# Minibinder variants against ribosomal RNA large subunit methyltransferase H

The target is ribosomal RNA large subunit methyltransferase H from a Paracoccaceae bacterium.

Target sequence: MHIHICAVGRMKRGPTLDLCADYQQRFNRNGRLLGFKTINLIEIETKTKSDQEMEAQSLERLIPKGTTLIGLDEFGEQLNSTEFAHLLKDMREQNKSDLGFVIGGADGLSPKFKSSCTKLISFGRMVWPHMLVRVMLSEQLYRASTILLKSPYHRV

Starting binder: NSNLSSAEQSERVIDLLMRLLLRMLRRGDIDVRGILEKVFGSPAGDRFMEKAYEAVENDDEDDDAMEARLRELIAQ

All structures and outcomes here are computational predictions, not measurements.

## 1. L22R + D29E

Binder L22, in helix 1, packs on target L19 and D22, while binder loop residue D29 forms a salt bridge with target R143. With L22R + D29E, how would the binder fare relative to the starting design?

Result: Likely better, and both mutations are carried forward. R22 forms salt bridges with target D18 and D22, so a positive charge appears to suit this acidic patch. The longer E29 switches to target R26 and hydrogen-bonds to Y142. Either mutation could account for the gain.

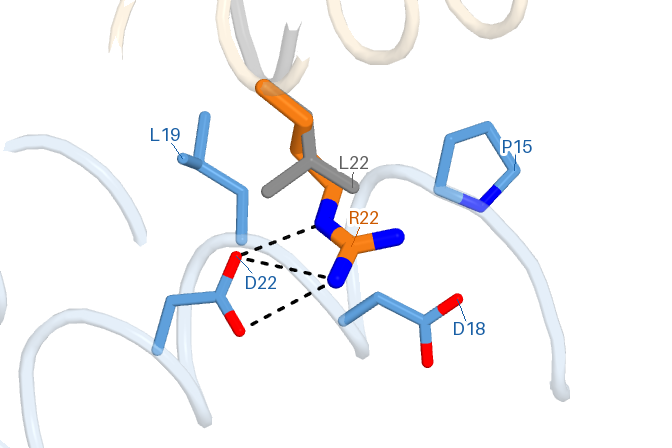
L22R beside target P15, D18, L19 and D22, with the old side chain gray, the new one orange and the target blue. Each close-up shows one of several predicted models, with close polar atoms joined by dashes; the description keeps to bonds found in a majority of the models.

## 2. E11N + L21V

In binder helix 1, E11 pairs with target K12 and L21 rests on target L19. What does E11N + L21V do to the predicted strength of the complex?

Result: It weakens it greatly. N11 has no steady contact, while V21 still reaches target L19. The lost charge pair and the shorter hydrophobic side chain may both contribute.

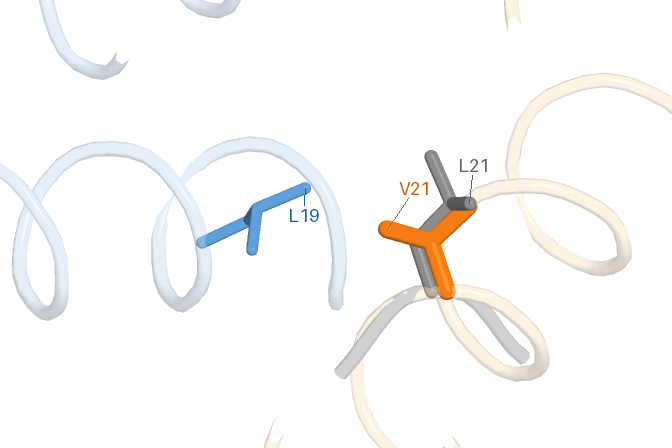
L21V next to target L19.

## 3. I30A + R33I

The backbone of binder loop residue I30 hydrogen-bonds to target R143. Binder R33, in helix 2, bonds to the backbone of target L79 and F123. Is I30A + R33I predicted to improve binding, or is it a liability?

Result: It is a major liability. A30 bonds to target Y153 instead, and I33 packs on target F123, M136 and Q140 but cannot donate side-chain hydrogen bonds. Binder E29 also loses its salt bridge and hydrogen bond, suggesting that the loop shifts unfavorably.

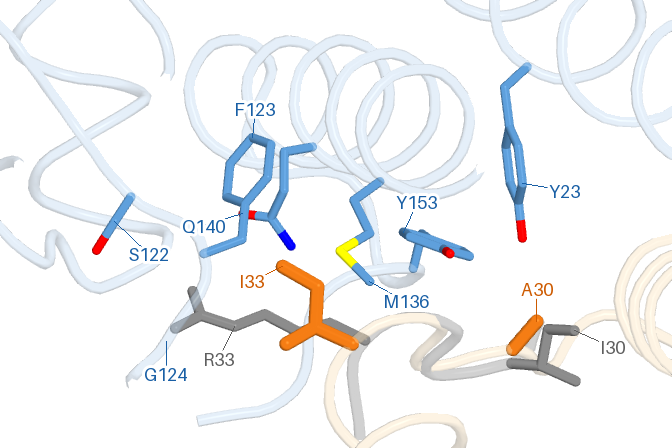
R33I and I30A near target F123, M136, Q140 and Y153.

## 4. M18A + R19L + V32L

Binder M18 packs on target P15, T16, L132 and V135, and binder R19 only grazes P15. In helix 2, V32 meets target Y23 and E139. How would M18A + R19L + V32L fare against the best design so far?

Result: Likely better, and all three are carried forward. A18 retains target P15 and T16, binder L19 packs on P15, and L32 adds target V135. Binder I14 now reaches target P129 and L132, and binder D15 bonds to the backbone of target T16. A smaller residue 18 may let helix 1 settle closer, though no mutation is tested alone.

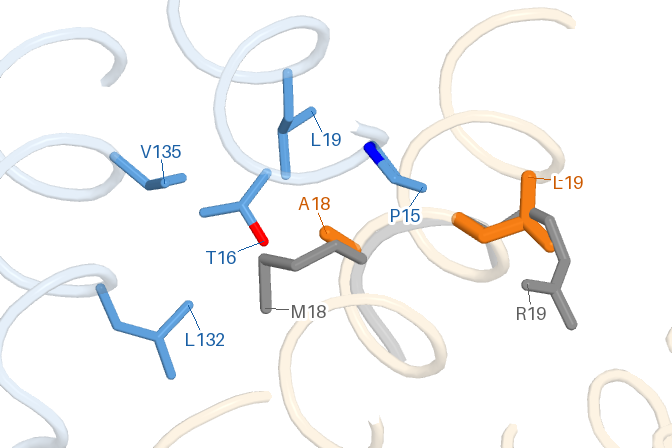
M18A and R19L near target P15, T16, L132 and V135.

## 5. R22Y + E29L

Binder R22 pairs with target D18 and D22, and binder E29 with target R26. What is the predicted effect of R22Y + E29L on the strength of the complex?

Result: It weakens it sharply, and no reliable binding arrangement emerges. Both replacements are uncharged, so the loss of these salt bridges is a plausible cause.

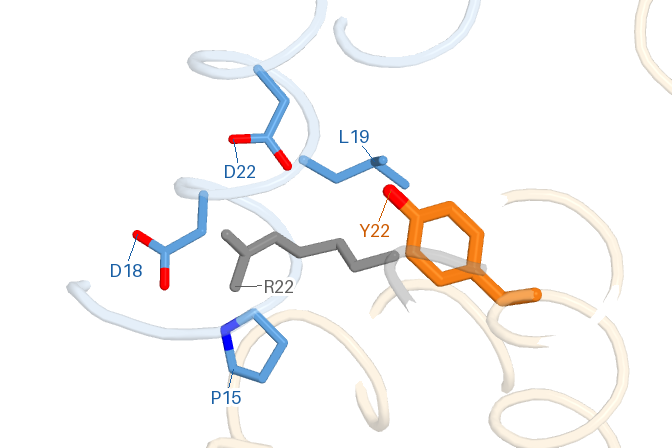
R22Y laid onto the earlier design's pose, beside target D18, L19 and D22.

## 6. I14W + R22Y

Binder I14 lies against target P129 and L132, and binder R22 against the acidic D18 and D22. Should I14W + R22Y help or hurt predicted binding?

Result: It hurts badly, leaving the binder's placement uncertain. Tyrosine again removes the charge at position 22, which may be explanation enough. The tryptophan cannot be judged separately.

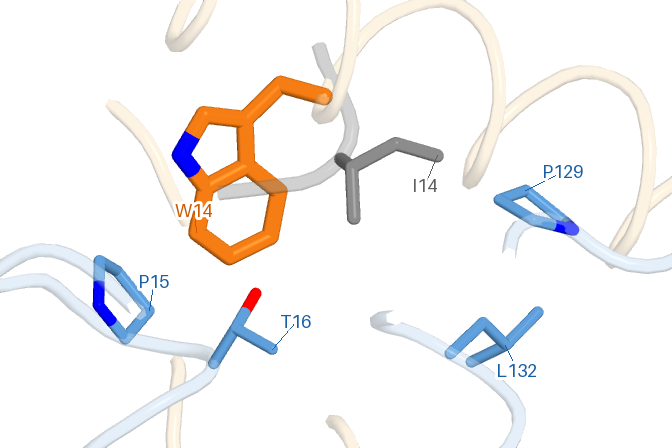
I14W near target P15, T16, P129 and L132.

## 7. L25V + R33D

Binder L25, in helix 1, packs on target Y23 and R26. Binder R33 contacts target F123, W128 and M136. Were the binder to carry L25V + R33D, how would it compare with the best design so far?

Result: Likely far worse, with no trustworthy model of the complex. Valine has less reach, and aspartate cannot donate a hydrogen bond to the target F123 backbone. Its negative charge might also repel nearby target E139.

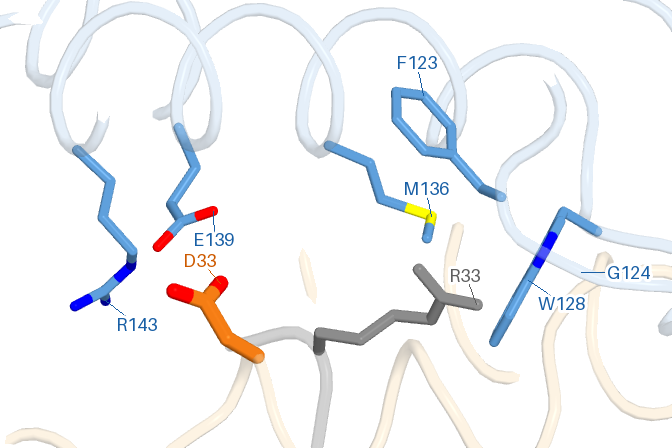
R33D laid onto the earlier design's pose, near target F123, W128, M136 and E139.

## 8. L21R + R22L

Binder L21 touches target L19, while its neighbor R22 engages target D18 and D22. What does L21R + R22L do to the modelled strength of the complex?

Result: It weakens it severely, and the docking becomes uncertain. Adjacent helix positions point in different directions, so the swap probably turns the charge toward a hydrophobic residue and the leucine toward the acids.

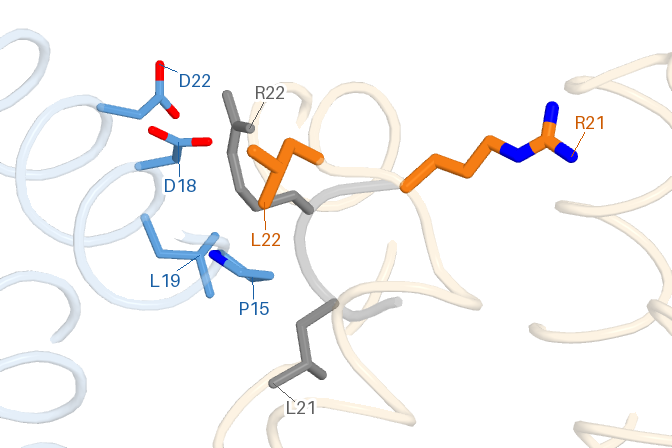
R22L and L21R beside target D18, L19 and D22.

## 9. E11Y + I14Y

Binder E11 forms a salt bridge with target K12, and binder I14 packs on target P129 and L132. Is E11Y + I14Y expected to improve binding, or is it a liability?

Result: Neither; it is about neutral and is not carried forward. Both tyrosines pack on target M131, and Y14 retains P129. This new packing may offset the lost salt bridge and L132 contact.

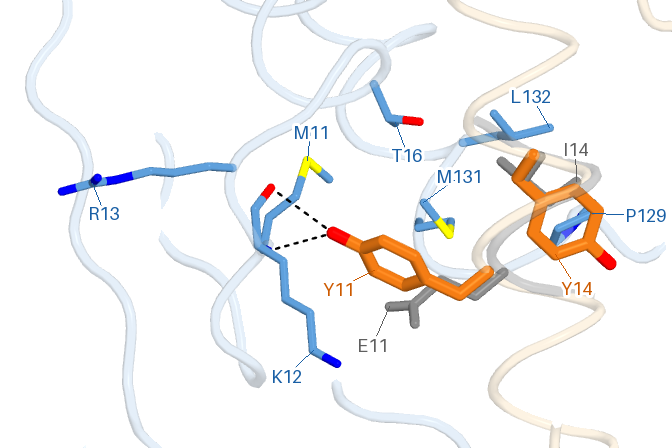
I14Y and E11Y near target K12, P129, M131 and L132.

## 10. L32Y + G41W

In binder helix 2, L32 sits among target Y23, V135 and E139, and G41 just brushes target M126. How would L32Y + G41W fare relative to the best design so far?

Result: Likely much worse, with no dependable placement on the target. Tyrosine may crowd the leucine's site, and tryptophan may not fit where there was no side chain.

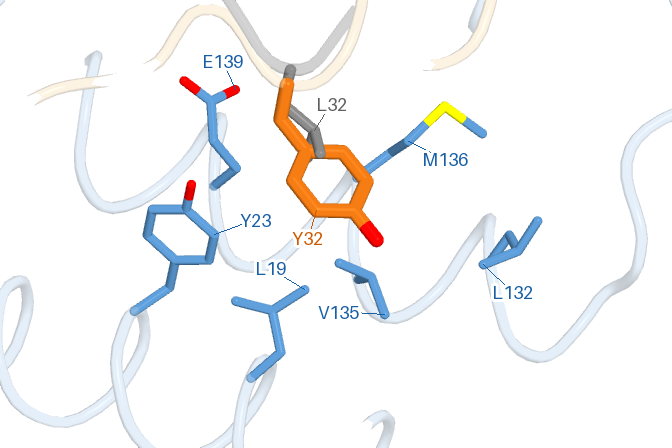
L32Y among target Y23, V135, M136 and E139.

## 11. L36V + E37D + G41R

Binder L36 packs on target W128 and M136, binder E37 also leans on W128, and G41 lies at the edge of target M126. What does L36V + E37D + G41R do to the complex's predicted strength?

Result: It weakens it substantially. V36 loses target M136 and D37 scarcely reaches W128. R41 packs on target M126, but this apparently cannot make up for the two shortened side chains.

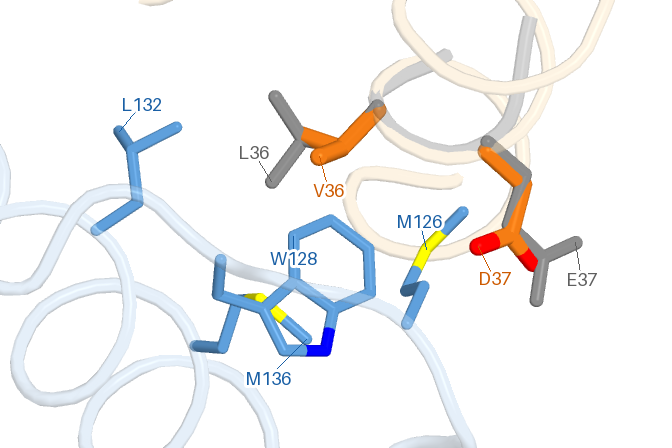
L36V and E37D near target M126, W128 and M136.

## 12. A18D + L19H + L36H

Binder A18 touches target P15 and T16, binder L19 covers P15, and binder L36 meets target W128 and M136. Does A18D + L19H + L36H aid predicted binding or hinder it?

Result: It hinders it greatly, and the binder docks differently. D18 of the binder hydrogen-bonds to target T16, but H19 has no steady partner and H36 moves to target Y23 and E139. Polar replacements seem poorly matched to the original, largely hydrophobic contacts.

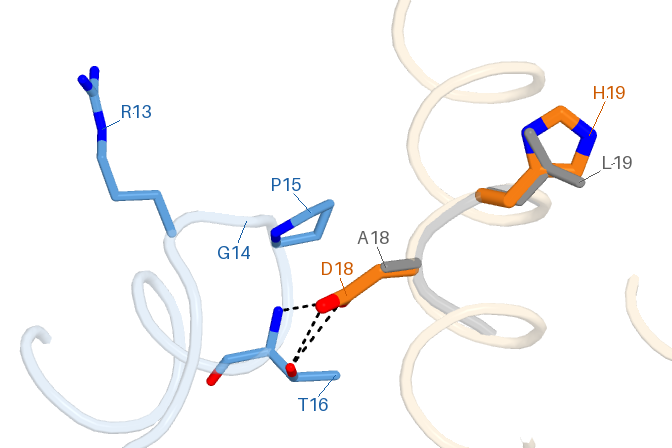
A18D and L19H near target G14, P15 and T16, with the old binder laid onto the new pose.

## 13. I30F + L32F

Binder I30 lightly touches target Y23 and R143, and binder L32 packs on target Y23, V135 and E139. With I30F + L32F, how would the binder compare with the best design so far?

Result: Likely worse. F30 stays peripheral, and F32 adds target M136, but binder E37 loses target W128. The larger ring may nudge helix 2 aside, though the contacts do not clearly explain the decline.

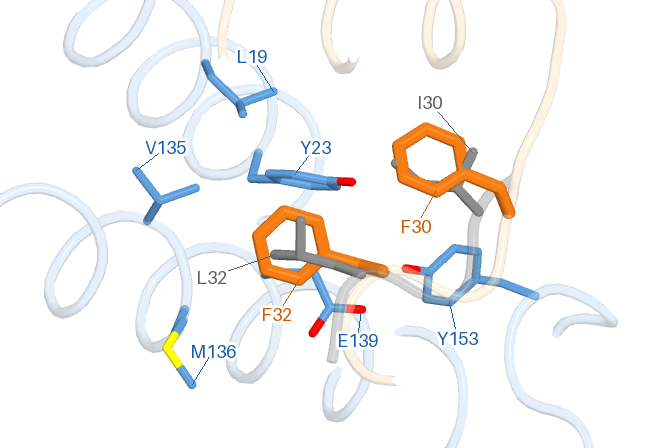
L32F and I30F near target Y23, V135, M136 and Y153.

## 14. I14L + D15P + E29Y

Binder I14 contacts target P129 and L132, binder D15 hydrogen-bonds to target T16, and binder E29 engages target R26 and Y142. What does I14L + D15P + E29Y do to predicted binding strength?

Result: It weakens it drastically, and no convincing complex is found. Proline cannot make the aspartate's hydrogen bonds and may kink helix 1, while tyrosine gives up the salt bridge at position 29.

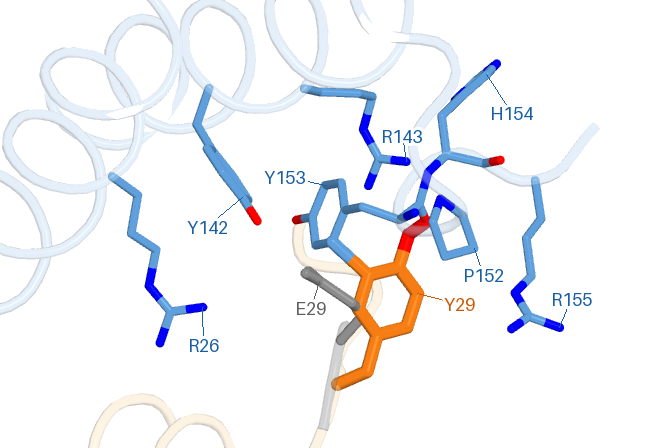
E29Y near target R26, Y142, R143 and Y153.

## 15. L32I + R33T

Binder L32 contacts target Y23, V135 and E139, and binder R33 bonds to the target F123 backbone. Is L32I + R33T a predicted improvement or a liability?

Result: It is a serious liability. I32 trades target V135 for L19, and T33 hydrogen-bonds to target E139 and Q140 instead. Binder R22 also loses its salt bridge to target D22, hinting that these shorter-reaching, β-branched residues alter how the binder sits.

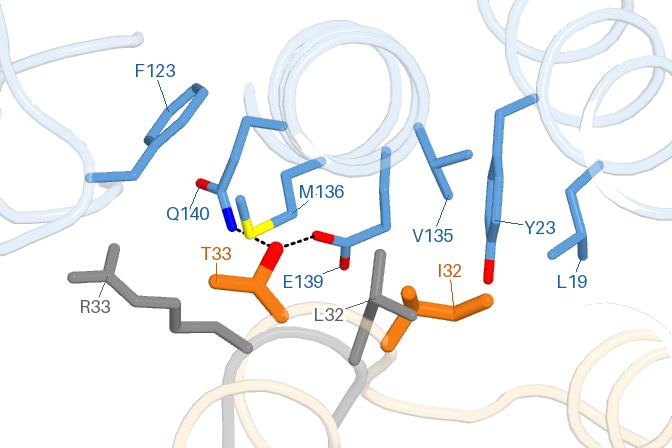
L32I and R33T near target Y23, F123, E139 and Q140.

## 16. R22M + L32V

Binder R22 pairs with target D18 and D22, and binder L32 spans target Y23, V135 and E139. How would R22M + L32V fare against the best design so far?

Result: Likely far worse. M22 keeps only target L19, and V32 only target E139. Methionine has length without charge, and valine probably underfills its site.

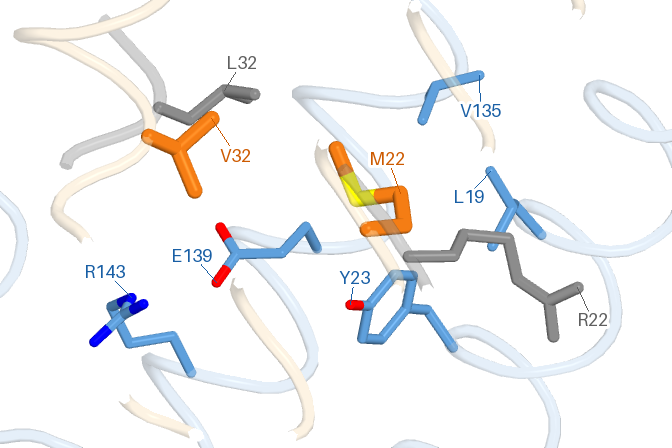
R22M and L32V near target L19, Y23, V135 and E139, with the old binder laid onto the new pose.

## 17. E11N + I14Q + E29L

Binder E11 and E29 pair with target K12 and R26 respectively, and binder I14 packs on target P129 and L132. What does E11N + I14Q + E29L do to the expected strength of the complex?

Result: It weakens it heavily, leaving no credible docking. Two charge pairs are removed and a polar amide replaces a hydrophobic contact, losses that probably add up.

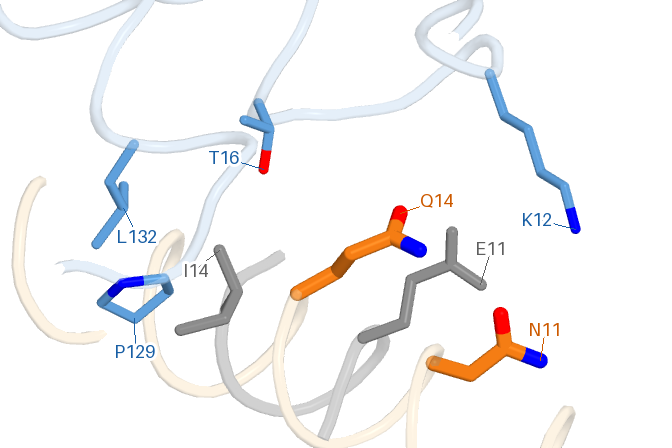
I14Q and E11N laid onto the earlier design's pose, near target K12, P129 and L132.

## What this target wants

The best design overall is variant 4, carrying M18A + R19L + L22R + D29E + V32L. It is predicted to bind far better than the starting design, with a confidently modelled interface.

Final binder: NSNLSSAEQSERVIDLLALLLRRMLRRGEIDLRGILEKVFGSPAGDRFMEKAYEAVENDDEDDDAMEARLRELIAQ

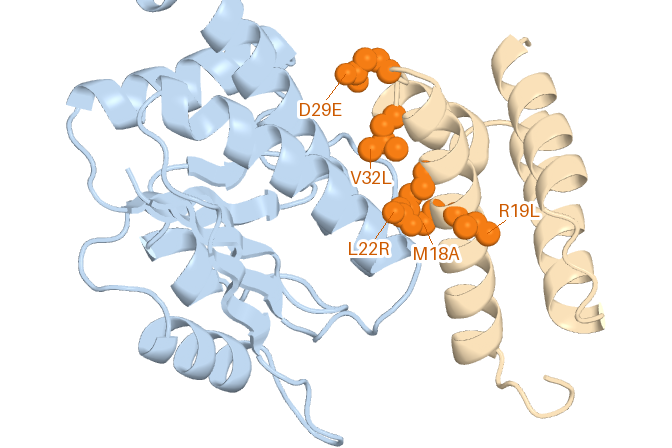
The final complex, with the target pale blue, the binder pale orange and the changed side chains as orange spheres.

Every variant combines mutations, so preferences at single positions are inferences. The predictions favor matched charges: binder R22 against target D18 and D22, and binder E29 against target R26 and Y142. They also favor binder R33, which reaches the target F123 backbone, and D15, which bonds to target T16. The pairing of binder E11 with target K12 appears replaceable when tyrosines at binder positions 11 and 14 supply packing.

Between these polar anchors, the predictions favor well-fitted hydrophobic side chains. In binder helix 1, these are I14 on target P129 and L132, a small A18 with L19 at target P15, and L21 and L25 on target L19 and Y23. In helix 2, binder L32 fits against target Y23 and V135, while L36 and the unchanged F40 cover target W128.

The predictions disfavor removing the charge at binder positions 22, 29 or 33, shortening the interface leucines or making them polar, placing an aromatic ring at 32, and putting proline in helix 1.